# Side-chain preferences at the interface between an antibody Fv and a phage protein

The starting design was an antibody Fv of 227 residues directed against a phage protein, of which the sequence used may represent a single domain. How it sat on the target was uncertain, since the model could not place it reliably.

Target sequence: MIKLEIFNKKEKKKELYEREDTSVIELEEYWKLQEKIREYINTSDDPKKTTILEMQLKFIVKLFDDENITIDFLKKNIPSKKLNDTLVSVFREISPEEYEDEDSGDEEAK

Starting design: VH: QVQLVQSGAEVKKPGASVKVSCKASGYRFTVSEMHWVRQAPGQGLEWMGYINPYSGDTKYNEKFKGKATMTSDTSASTAYMELSSLRSDDTAVYYCARPMLRNYGGLTYWGQGTTVTVSS VL: DIVMTQSPSTLSASVGDRVTITCKASQSVGFFWAWYQQKPGKAPKLLISDMSNLQSGVPSRFSGSGSGTEFTLTISSLQPDDFATYFCQQNVKGTWTFGQGTKLEIK

Co-folded model of the target and the binder:
């Protein structure tokens, strides 16, 4: 189950969006996203954090396929201090082996 | 668990060649570039280049063009780096390394290093 | 090519000290820099990459800051395990370059 938690500023509350685990096609799109970001950094004269964020948010918008989840909505409703945690909460579920060491407190429990 | 296991130490004479291997496990070999980094005795780290094992495309540091040849064998999940026309100043430790998919600039996983000694 | 110059080249410090190592780039690298720790006979270990993100398993006393042409690695309270050589690195414009290294020694 892939989860996206945001703070809806208009409603003044946390909202949770969920979807099923990724298909093989969606996992391949995740690999392409990461390759595209690396290529952008490797070929640009002055690569920007904001361009990388746009690529990541565009992928998340497509992944959830929900008319309420747009790049603008995410930018307005993800607190800046929670941005990394929000991205990790989605990407960890797509590629958990990339985050194995980050869970070194080892939640071996099911 | 990602692991990169390199071939053993080599002692070579000037003019010879050497081929260092880097066997990858714990991930799908073709999803990430494999980098090579050298470190001469008592010196710093020097990036040599990378290979994309999916496409076979390579990018070399200009310093190593014509000296190093990077290849891979997808069926063996192994990357190779060959040094030709060895000289005494090619004596170094050679590392293979790769980024984690979510890391865009850091080399997260490193092999144990292969010492190549070139002496007459 | 982007030249990475670290300072100082050698740093003597005591356990508990706050230490800072600086890396200067000949051209802007934006936020695309990394820091590594290396102990004798071992491969380098990535400490910080991707816009100051601390890597998994790296103690929180390590932090990175800066952008453009100057960025730093800070150890807030030096521990015995921290005596090592440190390297900065950049990877913009298709070429990866490392700084020359900073050896952190016990005083």
């Amino acid at each position: 189950m892939i989860k996206l938690e945001i703070f809806n500023k208009k409603e003044k509350k946390k909202e949770l969006y969920e979807r099923e685990d990724t298909s093989v096609i969606e996992l391949e799109e995740y690999w392409k996203l990461q390759e595209k970001i690396r290529e952008y950094i490797n070929t640009s004269d002055d690569p920007k954090k904001t361009t990388i964020l746009e690529m990541q948010l565009k992928f998340i918008v497509k992944l959830f396929d929900d008319e309420n989840i747009t790049i603008d909505f995410l930018k307005k409703n993800i607190p800046s201090k929670k941005l990394n945690d929000t991205l990790v909460s989605v990407f960890r579920e797509i590629s958990p082996e990339e985050y194995e060491d980050e869970d070194s407190g080892d939640e071996e429990a099911k | 668990q990602v692991q990169l296991v390199q071939s053993g130490a080599e002692v070579k004479k000037p003019g010879a060649s050497v081929k260092v291997s880097c066997k990858a496990s714990g991930y799908r070999f073709t999803v990430s570039e494999m980098h090579w980094v050298r470190q001469a005795p008592g010196q710093g780290l020097e990036w040599m280049g990378y290979i994309n094992p999916y496409s076979g495309d390579t990018k070399y540091n200009e310093k190593f063009k014509g000296k190093a040849t990077m290849t891979s064998d997808t069926s063996a999940s192994t990357a190779y780096m060959e040094l030709s026309s060895l000289r005494s100043d090619d004596t170094a430790v050679y590392y293979c390394a790769r980024p984690m998919l979510r890391n865009y600039g850091g080399l997260t996983y490193w092999g144990q290093g292969t010492t190549v000694t070139v002496s007459s | 090519d982007i030249v990475m110059t670290q300072s100082p080249s050698t740093l003597s410090a005591s356990v508990g000290d706050r230490v800072t190592i600086t890396c200067k780039a000949s051209q802007s690298v934006g936020f695309f820099w990394a820091w590594y720790q290396q102990k004798p006979g071992k491969a380098p270990k990535l400490l910080i990459s991707d816009m100051s993100n601390l890597q998994s398993g790296v103690p929180s006393r390590f932090s990175g800051s800066g952008s453009g042409t100057e960025f730093t690695l800070t150890i807030s309270s030096l521990q015995p395990d921290d005596f090592a050589t440190y390297f900065c690195q950049q990877n913009v414009k298709g070429t990866w370059t490392f700084g020359q290294g900073t050896k952190l020694e016990i005083k």

All structures and binding outcomes described here came from computation, and none was measured. Residues are numbered sequentially along each chain, not by an antibody numbering scheme. Each round altered the running best and was judged against it.

## CDR-L1 and the heavy-chain loops

Round 1 introduced light-chain Phe31→Gln in CDR-L1. Put simply, the binder was predicted to stick about as tightly as before. The glutamine only grazed target Lys49, and the uncertain starting pose allowed no comparison with the phenylalanine. The starting design remained the running best.

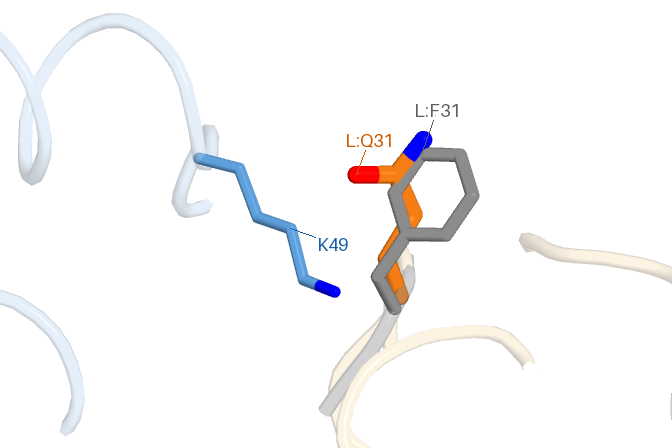
Light-chain Phe31→Gln is shown beside target Lys49, with the old side chain in gray, the new one in orange and the target in blue. Dashes in these pictures mark polar contacts in a single prediction; the description keeps to bonds found in a majority of the models.

Round 2 made heavy-chain Met100→Ala in CDR-H3, which the model classified as affinity-enhancing. The alanine made only marginal contact with target Glu98, too little to explain the gain. Removing a long, flexible side chain may have let the loop settle against the target. The mutation was carried forward.

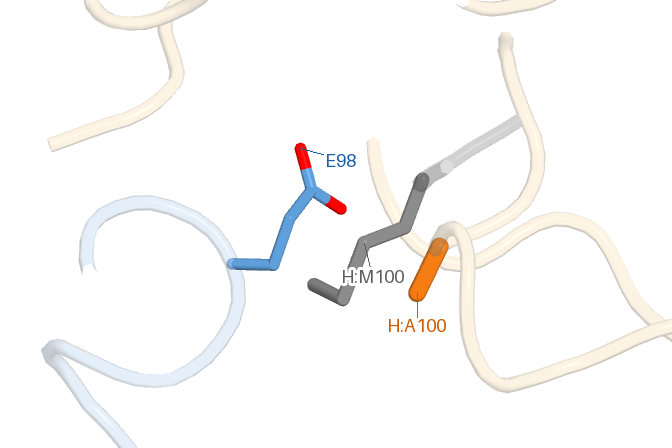
Heavy-chain Met100→Ala is shown beside target Glu98.

Round 3 tested heavy-chain Arg28→Thr in CDR-H1, which, per the model, probably raised affinity. Both residues rested against target Trp31, while elsewhere heavy-chain Tyr50 lost a hydrogen bond to target Asn42. These contacts did not account for the improvement, although a compact threonine may be cheaper to immobilize against an indole ring than a long arginine. Threonine joined the running best.

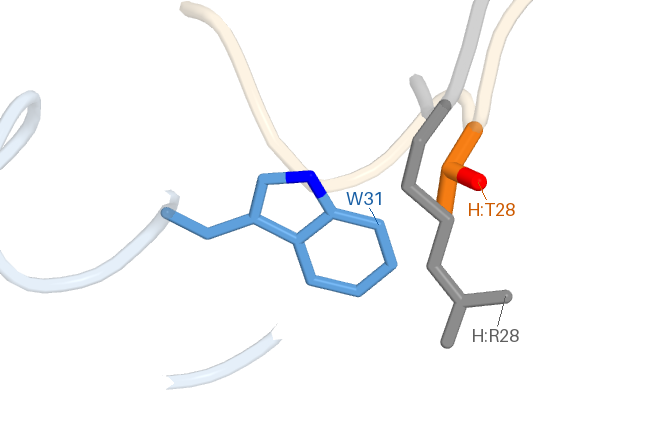
Heavy-chain Arg28→Thr is shown with target Trp31.

Round 4 combined heavy-chain Tyr104→Ala in CDR-H3 with light-chain Met51→Glu in CDR-L2. In plain terms, the pair made the modelled binder stick less tightly. The tyrosine had hydrogen-bonded to target Gln34 and Gln56 and lain against Gln34, Ile37 and Ile41, whereas alanine touched only target Arg38. On the light chain, glutamate replaced the methionine's packing against target Lys49 with a salt bridge. The loss of the ring and its hydroxyl plausibly outweighed the new ion pair, but neither mutation was tested alone. Both were discarded.

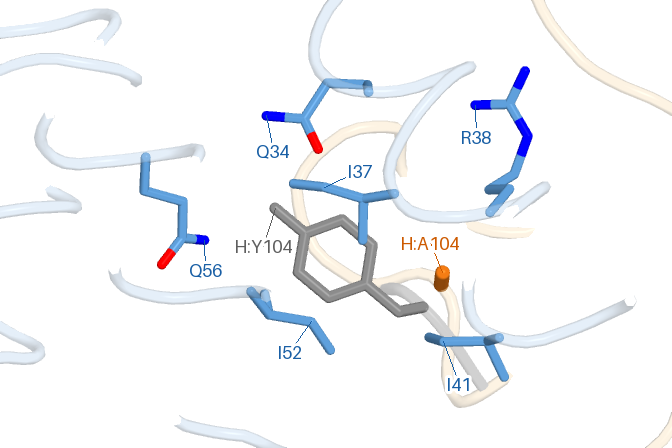
Heavy-chain Tyr104→Ala is shown among target Gln34, Ile37, Arg38, Ile41, Ile52 and Gln56.

Round 5 paired heavy-chain Arg102→Gly in CDR-H3 with light-chain Phe31→Trp, and the computed classification was affinity-enhancing. The arginine had leaned on target Tyr99, whereas glycine formed a backbone hydrogen bond to target Gln34. Tryptophan lay against target Lys49, as phenylalanine had. As the pose shifted, heavy-chain Leu101 reached target Tyr30 and heavy-chain Tyr109 hydrogen-bonded to the backbone of target Glu97, while light-chain Gly94 lost its backbone bond to target Asn42. Glycine's small size and conformational freedom may have improved the fit of the loop, though this round alone could not apportion the credit. Both mutations were kept.

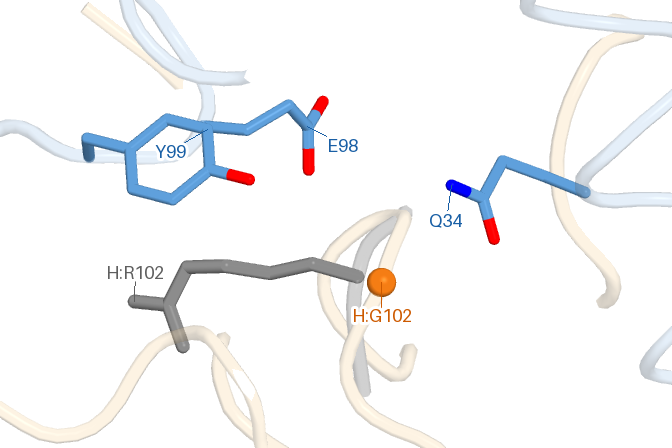
Heavy-chain Arg102→Gly is shown with target Gln34, Glu98 and Tyr99.

Round 6 made heavy-chain Leu101→Trp in CDR-H3. According to the model, this probably lowered affinity by a large margin. Leucine had fitted against target Tyr30, Gln34 and Glu98, with a backbone hydrogen bond to Glu98. Tryptophan kept these contacts, extended to target Leu33, Ile37, Phe91 and Tyr99, and hydrogen-bonded to Tyr99. However, heavy-chain Tyr104 lost its bond to target Gln56, and heavy-chain Val2 parted from target Glu97. The bulky ring apparently made its additional contacts at the expense of the surrounding fit, and leucine was retained.

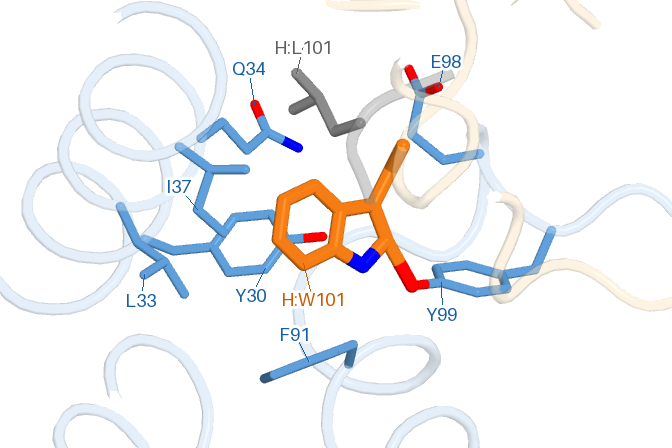
Heavy-chain Leu101→Trp is shown among target Tyr30, Leu33, Gln34, Ile37, Phe91, Glu98 and Tyr99.

Round 7 introduced heavy-chain Glu33→Asp in CDR-H1. In short, the binder was expected to hold the target much as before. Glutamate had formed a salt bridge with target Arg38, while the shorter aspartate merely brushed Arg38 and Asn42. The bridge therefore seemed to contribute little, as often happens when pairing charges must shed water. The running best was unchanged.

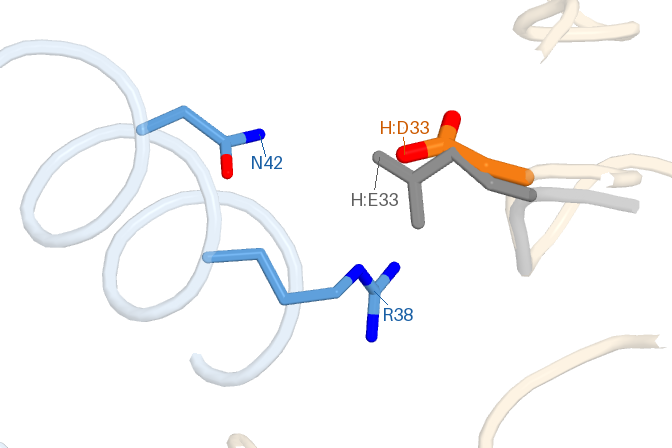
Heavy-chain Glu33→Asp is shown with target Arg38 and Asn42.

Round 8 tested the reversion light-chain Trp31→Phe, which the model classed as affinity-neutral. Either aromatic ring lay against target Lys49. Because this undid one half of round 5 without evident cost, heavy-chain Arg102→Gly was the likely source of that earlier gain. Tryptophan stayed in the running best.

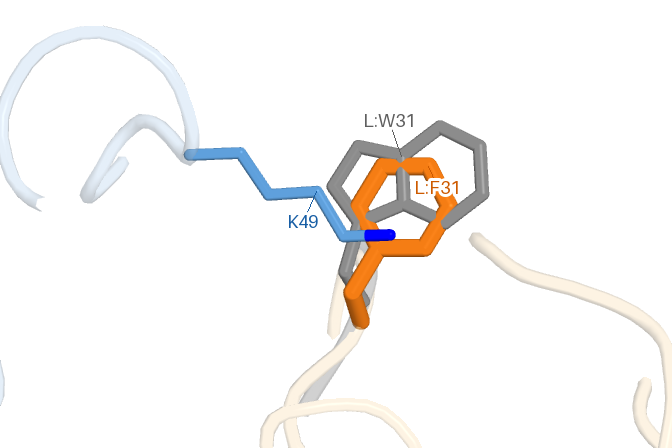
Light-chain Trp31→Phe is shown beside target Lys49.

## CDR-H3 and CDR-L3

Round 9 combined heavy-chain Ala100→Ser with light-chain Val92→Asn in CDR-L3. Per the model, the pair probably reduced affinity. Serine, like alanine, scarcely met target Glu98. Valine had made no persistent target contact, and asparagine only skirted target Asp45 and Pro47. Both mutations added polar groups without gaining a hydrogen bond to the target, which might have carried a desolvation cost, but such faint contacts left the cause unresolved. Neither was kept.

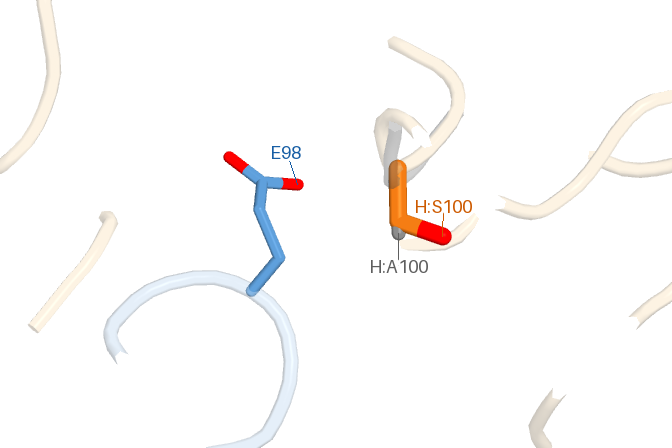
Heavy-chain Ala100→Ser is shown beside target Glu98.

Round 10 made heavy-chain Tyr109→Thr in CDR-H3. Simply stated, the predicted grip on the target was about the same. Tyrosine had hydrogen-bonded to the backbone of target Glu97 and Glu98 and rested on Glu98, whereas threonine made no lasting contact. The pose moved, bringing heavy-chain Ala100 against target Glu98, but separating heavy-chain Leu101 from target Tyr30 and breaking the bond between heavy-chain Gly102 and target Gln34. Why these losses were tolerated was unclear from the contacts. The running best kept its tyrosine.

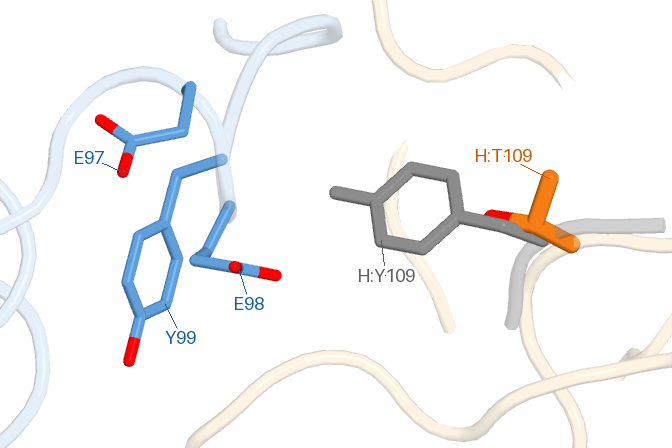
Heavy-chain Tyr109→Thr is shown with target Glu97, Glu98 and Tyr99.

Round 11 introduced heavy-chain Arg98→Lys at the base of CDR-H3, and the prediction placed it in the affinity-reducing class. Both residues formed a salt bridge with target Glu98, but their neighbors rearranged. Heavy-chain Pro99 came against target Arg38, to which heavy-chain Ala100 and Asn103 gained backbone hydrogen bonds. Meanwhile, heavy-chain Val2, Leu101 and Gly102 lost their respective contacts with target Glu97, Tyr30 and Gln34. Positive charge alone thus seemed insufficient, and the broad guanidinium group may have helped to position the loop. Arginine was retained.

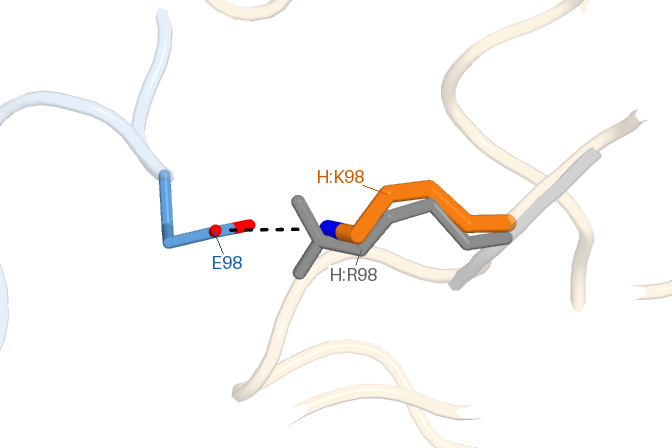
Heavy-chain Arg98→Lys is shown with target Glu98.

Round 12 joined heavy-chain Gly102→Ser with heavy-chain Tyr104→Leu. Put plainly, the binder was predicted to stick far less tightly. Serine touched target Tyr99 in place of glycine's backbone bond to Gln34. Leucine kept contact with target Ile37, but lacked the tyrosine's hydrogen bonds to Gln34 and Gln56 and its packing against Gln34, Ile41 and Ile52. In the altered pose, heavy-chain Tyr109 met target Asp101 and heavy-chain Val2 left target Glu97. The result agreed with a preference for both glycine and tyrosine in this loop, without separating their contributions, and the pair was dropped.

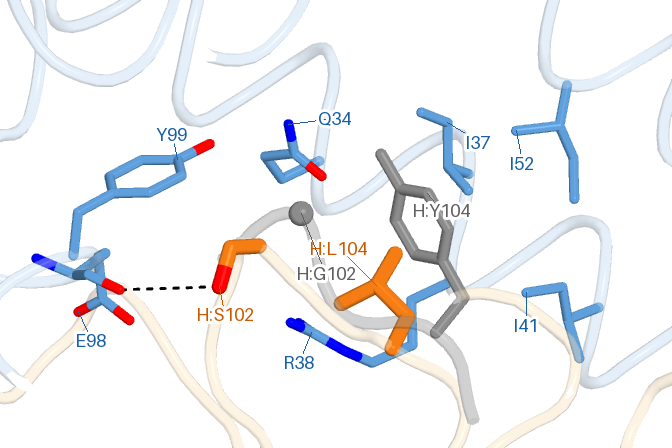
Heavy-chain Tyr104→Leu and Gly102→Ser are shown among target Gln34, Ile37, Arg38, Ile41, Ile52, Glu98 and Tyr99.

## CDR-H1 and the light-chain flank

Round 13 tested heavy-chain Val31→Gln in CDR-H1, which, by the model's estimate, probably lowered affinity. Both side chains lay against target Trp31, but the pose shifted, with heavy-chain Pro99 meeting target Arg38 and heavy-chain Asn103 forming a backbone hydrogen bond to it. A small hydrophobic side chain may have suited the target's indole better than a flexible amide, although no lost contact marked the difference. Valine stayed.

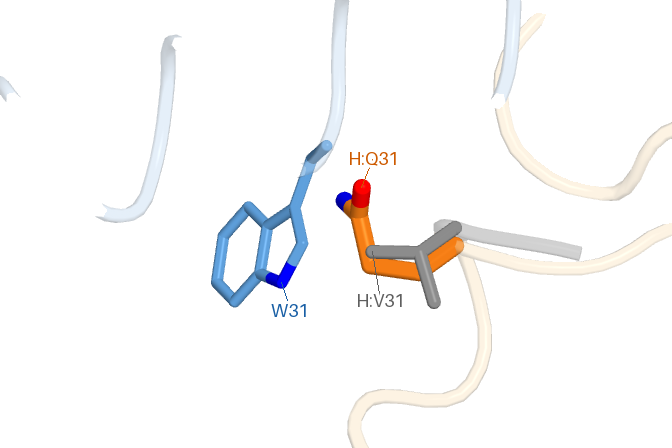
Heavy-chain Val31→Gln is shown with target Trp31.

Round 14 made light-chain Asn53→Asp in CDR-L2, a mutation computed to be affinity-reducing. Asparagine had made glancing contacts with target Gln56, Asn84, Leu87, Val88 and Tyr99. After a change of pose, aspartate only grazed target Lys58, and heavy-chain Val2 lost contact with target Glu97. Since the two side chains are similar in size, the new charge was the likely cause, being poorly suited to an uncharged, partly hydrophobic patch. The mutation was set aside.

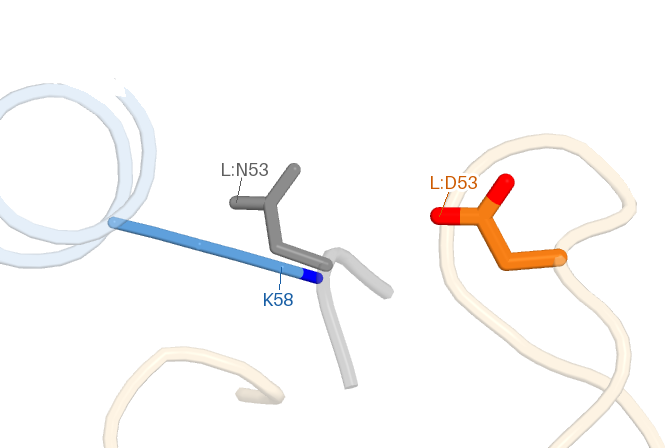
Light-chain Asn53→Asp is shown near target Lys58, with the old binder superimposed on the new pose.

Round 15 introduced light-chain Phe32→Leu in CDR-L1. Per the model, it probably boosted affinity. Phenylalanine had touched target Ile41, Pro47 and Ile52, of which leucine kept Ile41 and Pro47. As the pose adjusted, heavy-chain Glu33 hydrogen-bonded to target Asn42, and target Arg38 gained packing from heavy-chain Pro99 and a backbone hydrogen bond from heavy-chain Asn103. Light-chain Met51 left target Lys49. The smaller hydrophobic residue may have allowed better overall seating, though the Arg38 contacts could not alone explain the gain, having also appeared in rounds 11 and 13. Leucine was carried forward.

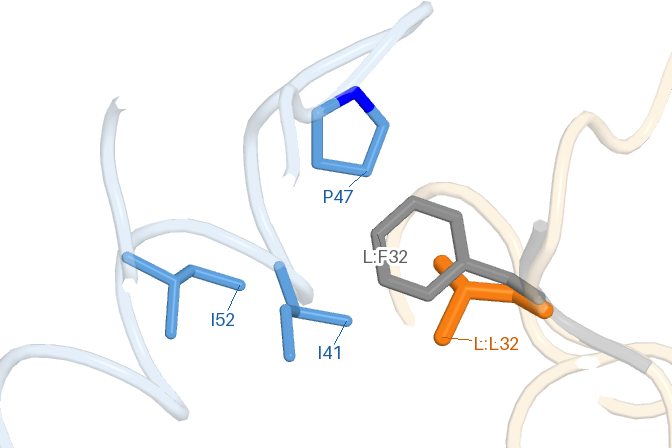
Light-chain Phe32→Leu is shown with target Ile41, Pro47 and Ile52.

## The interface as a whole

The best design overall came from round 15 and carried heavy-chain Arg28→Thr, Met100→Ala and Arg102→Gly, together with light-chain Phe31→Trp and Phe32→Leu. Its predicted binding was far better than that of the starting design, and its interface was modelled with confidence.

Final design: VH: QVQLVQSGAEVKKPGASVKVSCKASGYTFTVSEMHWVRQAPGQGLEWMGYINPYSGDTKYNEKFKGKATMTSDTSASTAYMELSSLRSDDTAVYYCARPALGNYGGLTYWGQGTTVTVSS VL: DIVMTQSPSTLSASVGDRVTITCKASQSVGWLWAWYQQKPGKAPKLLISDMSNLQSGVPSRFSGSGSGTEFTLTISSLQPDDFATYFCQQNVKGTWTFGQGTKLEIK

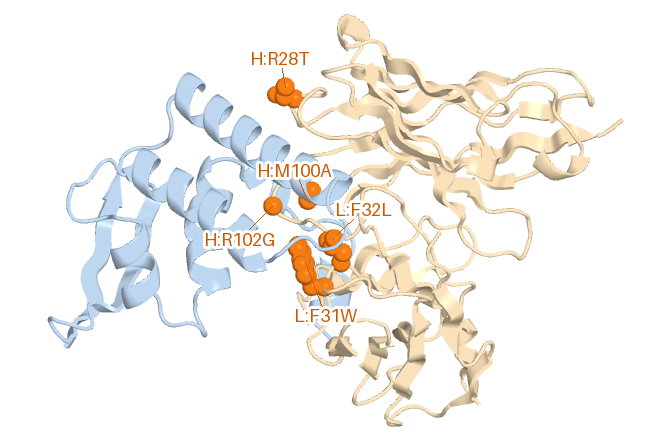
The final complex is shown with the target in pale blue, the binder in pale orange and the side chains that differ from the start as orange spheres.

The predictions favored an interface centered on CDR-H3. Heavy-chain Tyr104 offered a ring to target Ile37 and Ile41 and hydrogen bonds to Gln34 and Gln56, while heavy-chain Arg98 paired with target Glu98. Between them, the preferred heavy-chain residues were modest in size: alanine at 100, leucine at 101 and glycine at 102. On one flank, compact heavy-chain Thr28 and Val31 suited target Trp31. On the other, light-chain position 32 favored leucine against target Ile41 and Pro47, and light-chain position 31 accepted either aromatic residue tried beside target Lys49. Light-chain Lys93 formed a salt bridge with target Asp45, but was never varied. Heavy-chain positions 33 and 109 tolerated smaller residues.

The predictions disfavored tryptophan at heavy-chain 101, lysine at heavy-chain 98, glutamine at heavy-chain 31 and aspartate at light-chain 53. They also disfavored both pairs that removed heavy-chain Tyr104, and the polar pair at heavy-chain 100 and light-chain 92. Against this target, they generally favored trimming the side chains around these CDR-H3 anchors over adding bulk to gain contacts.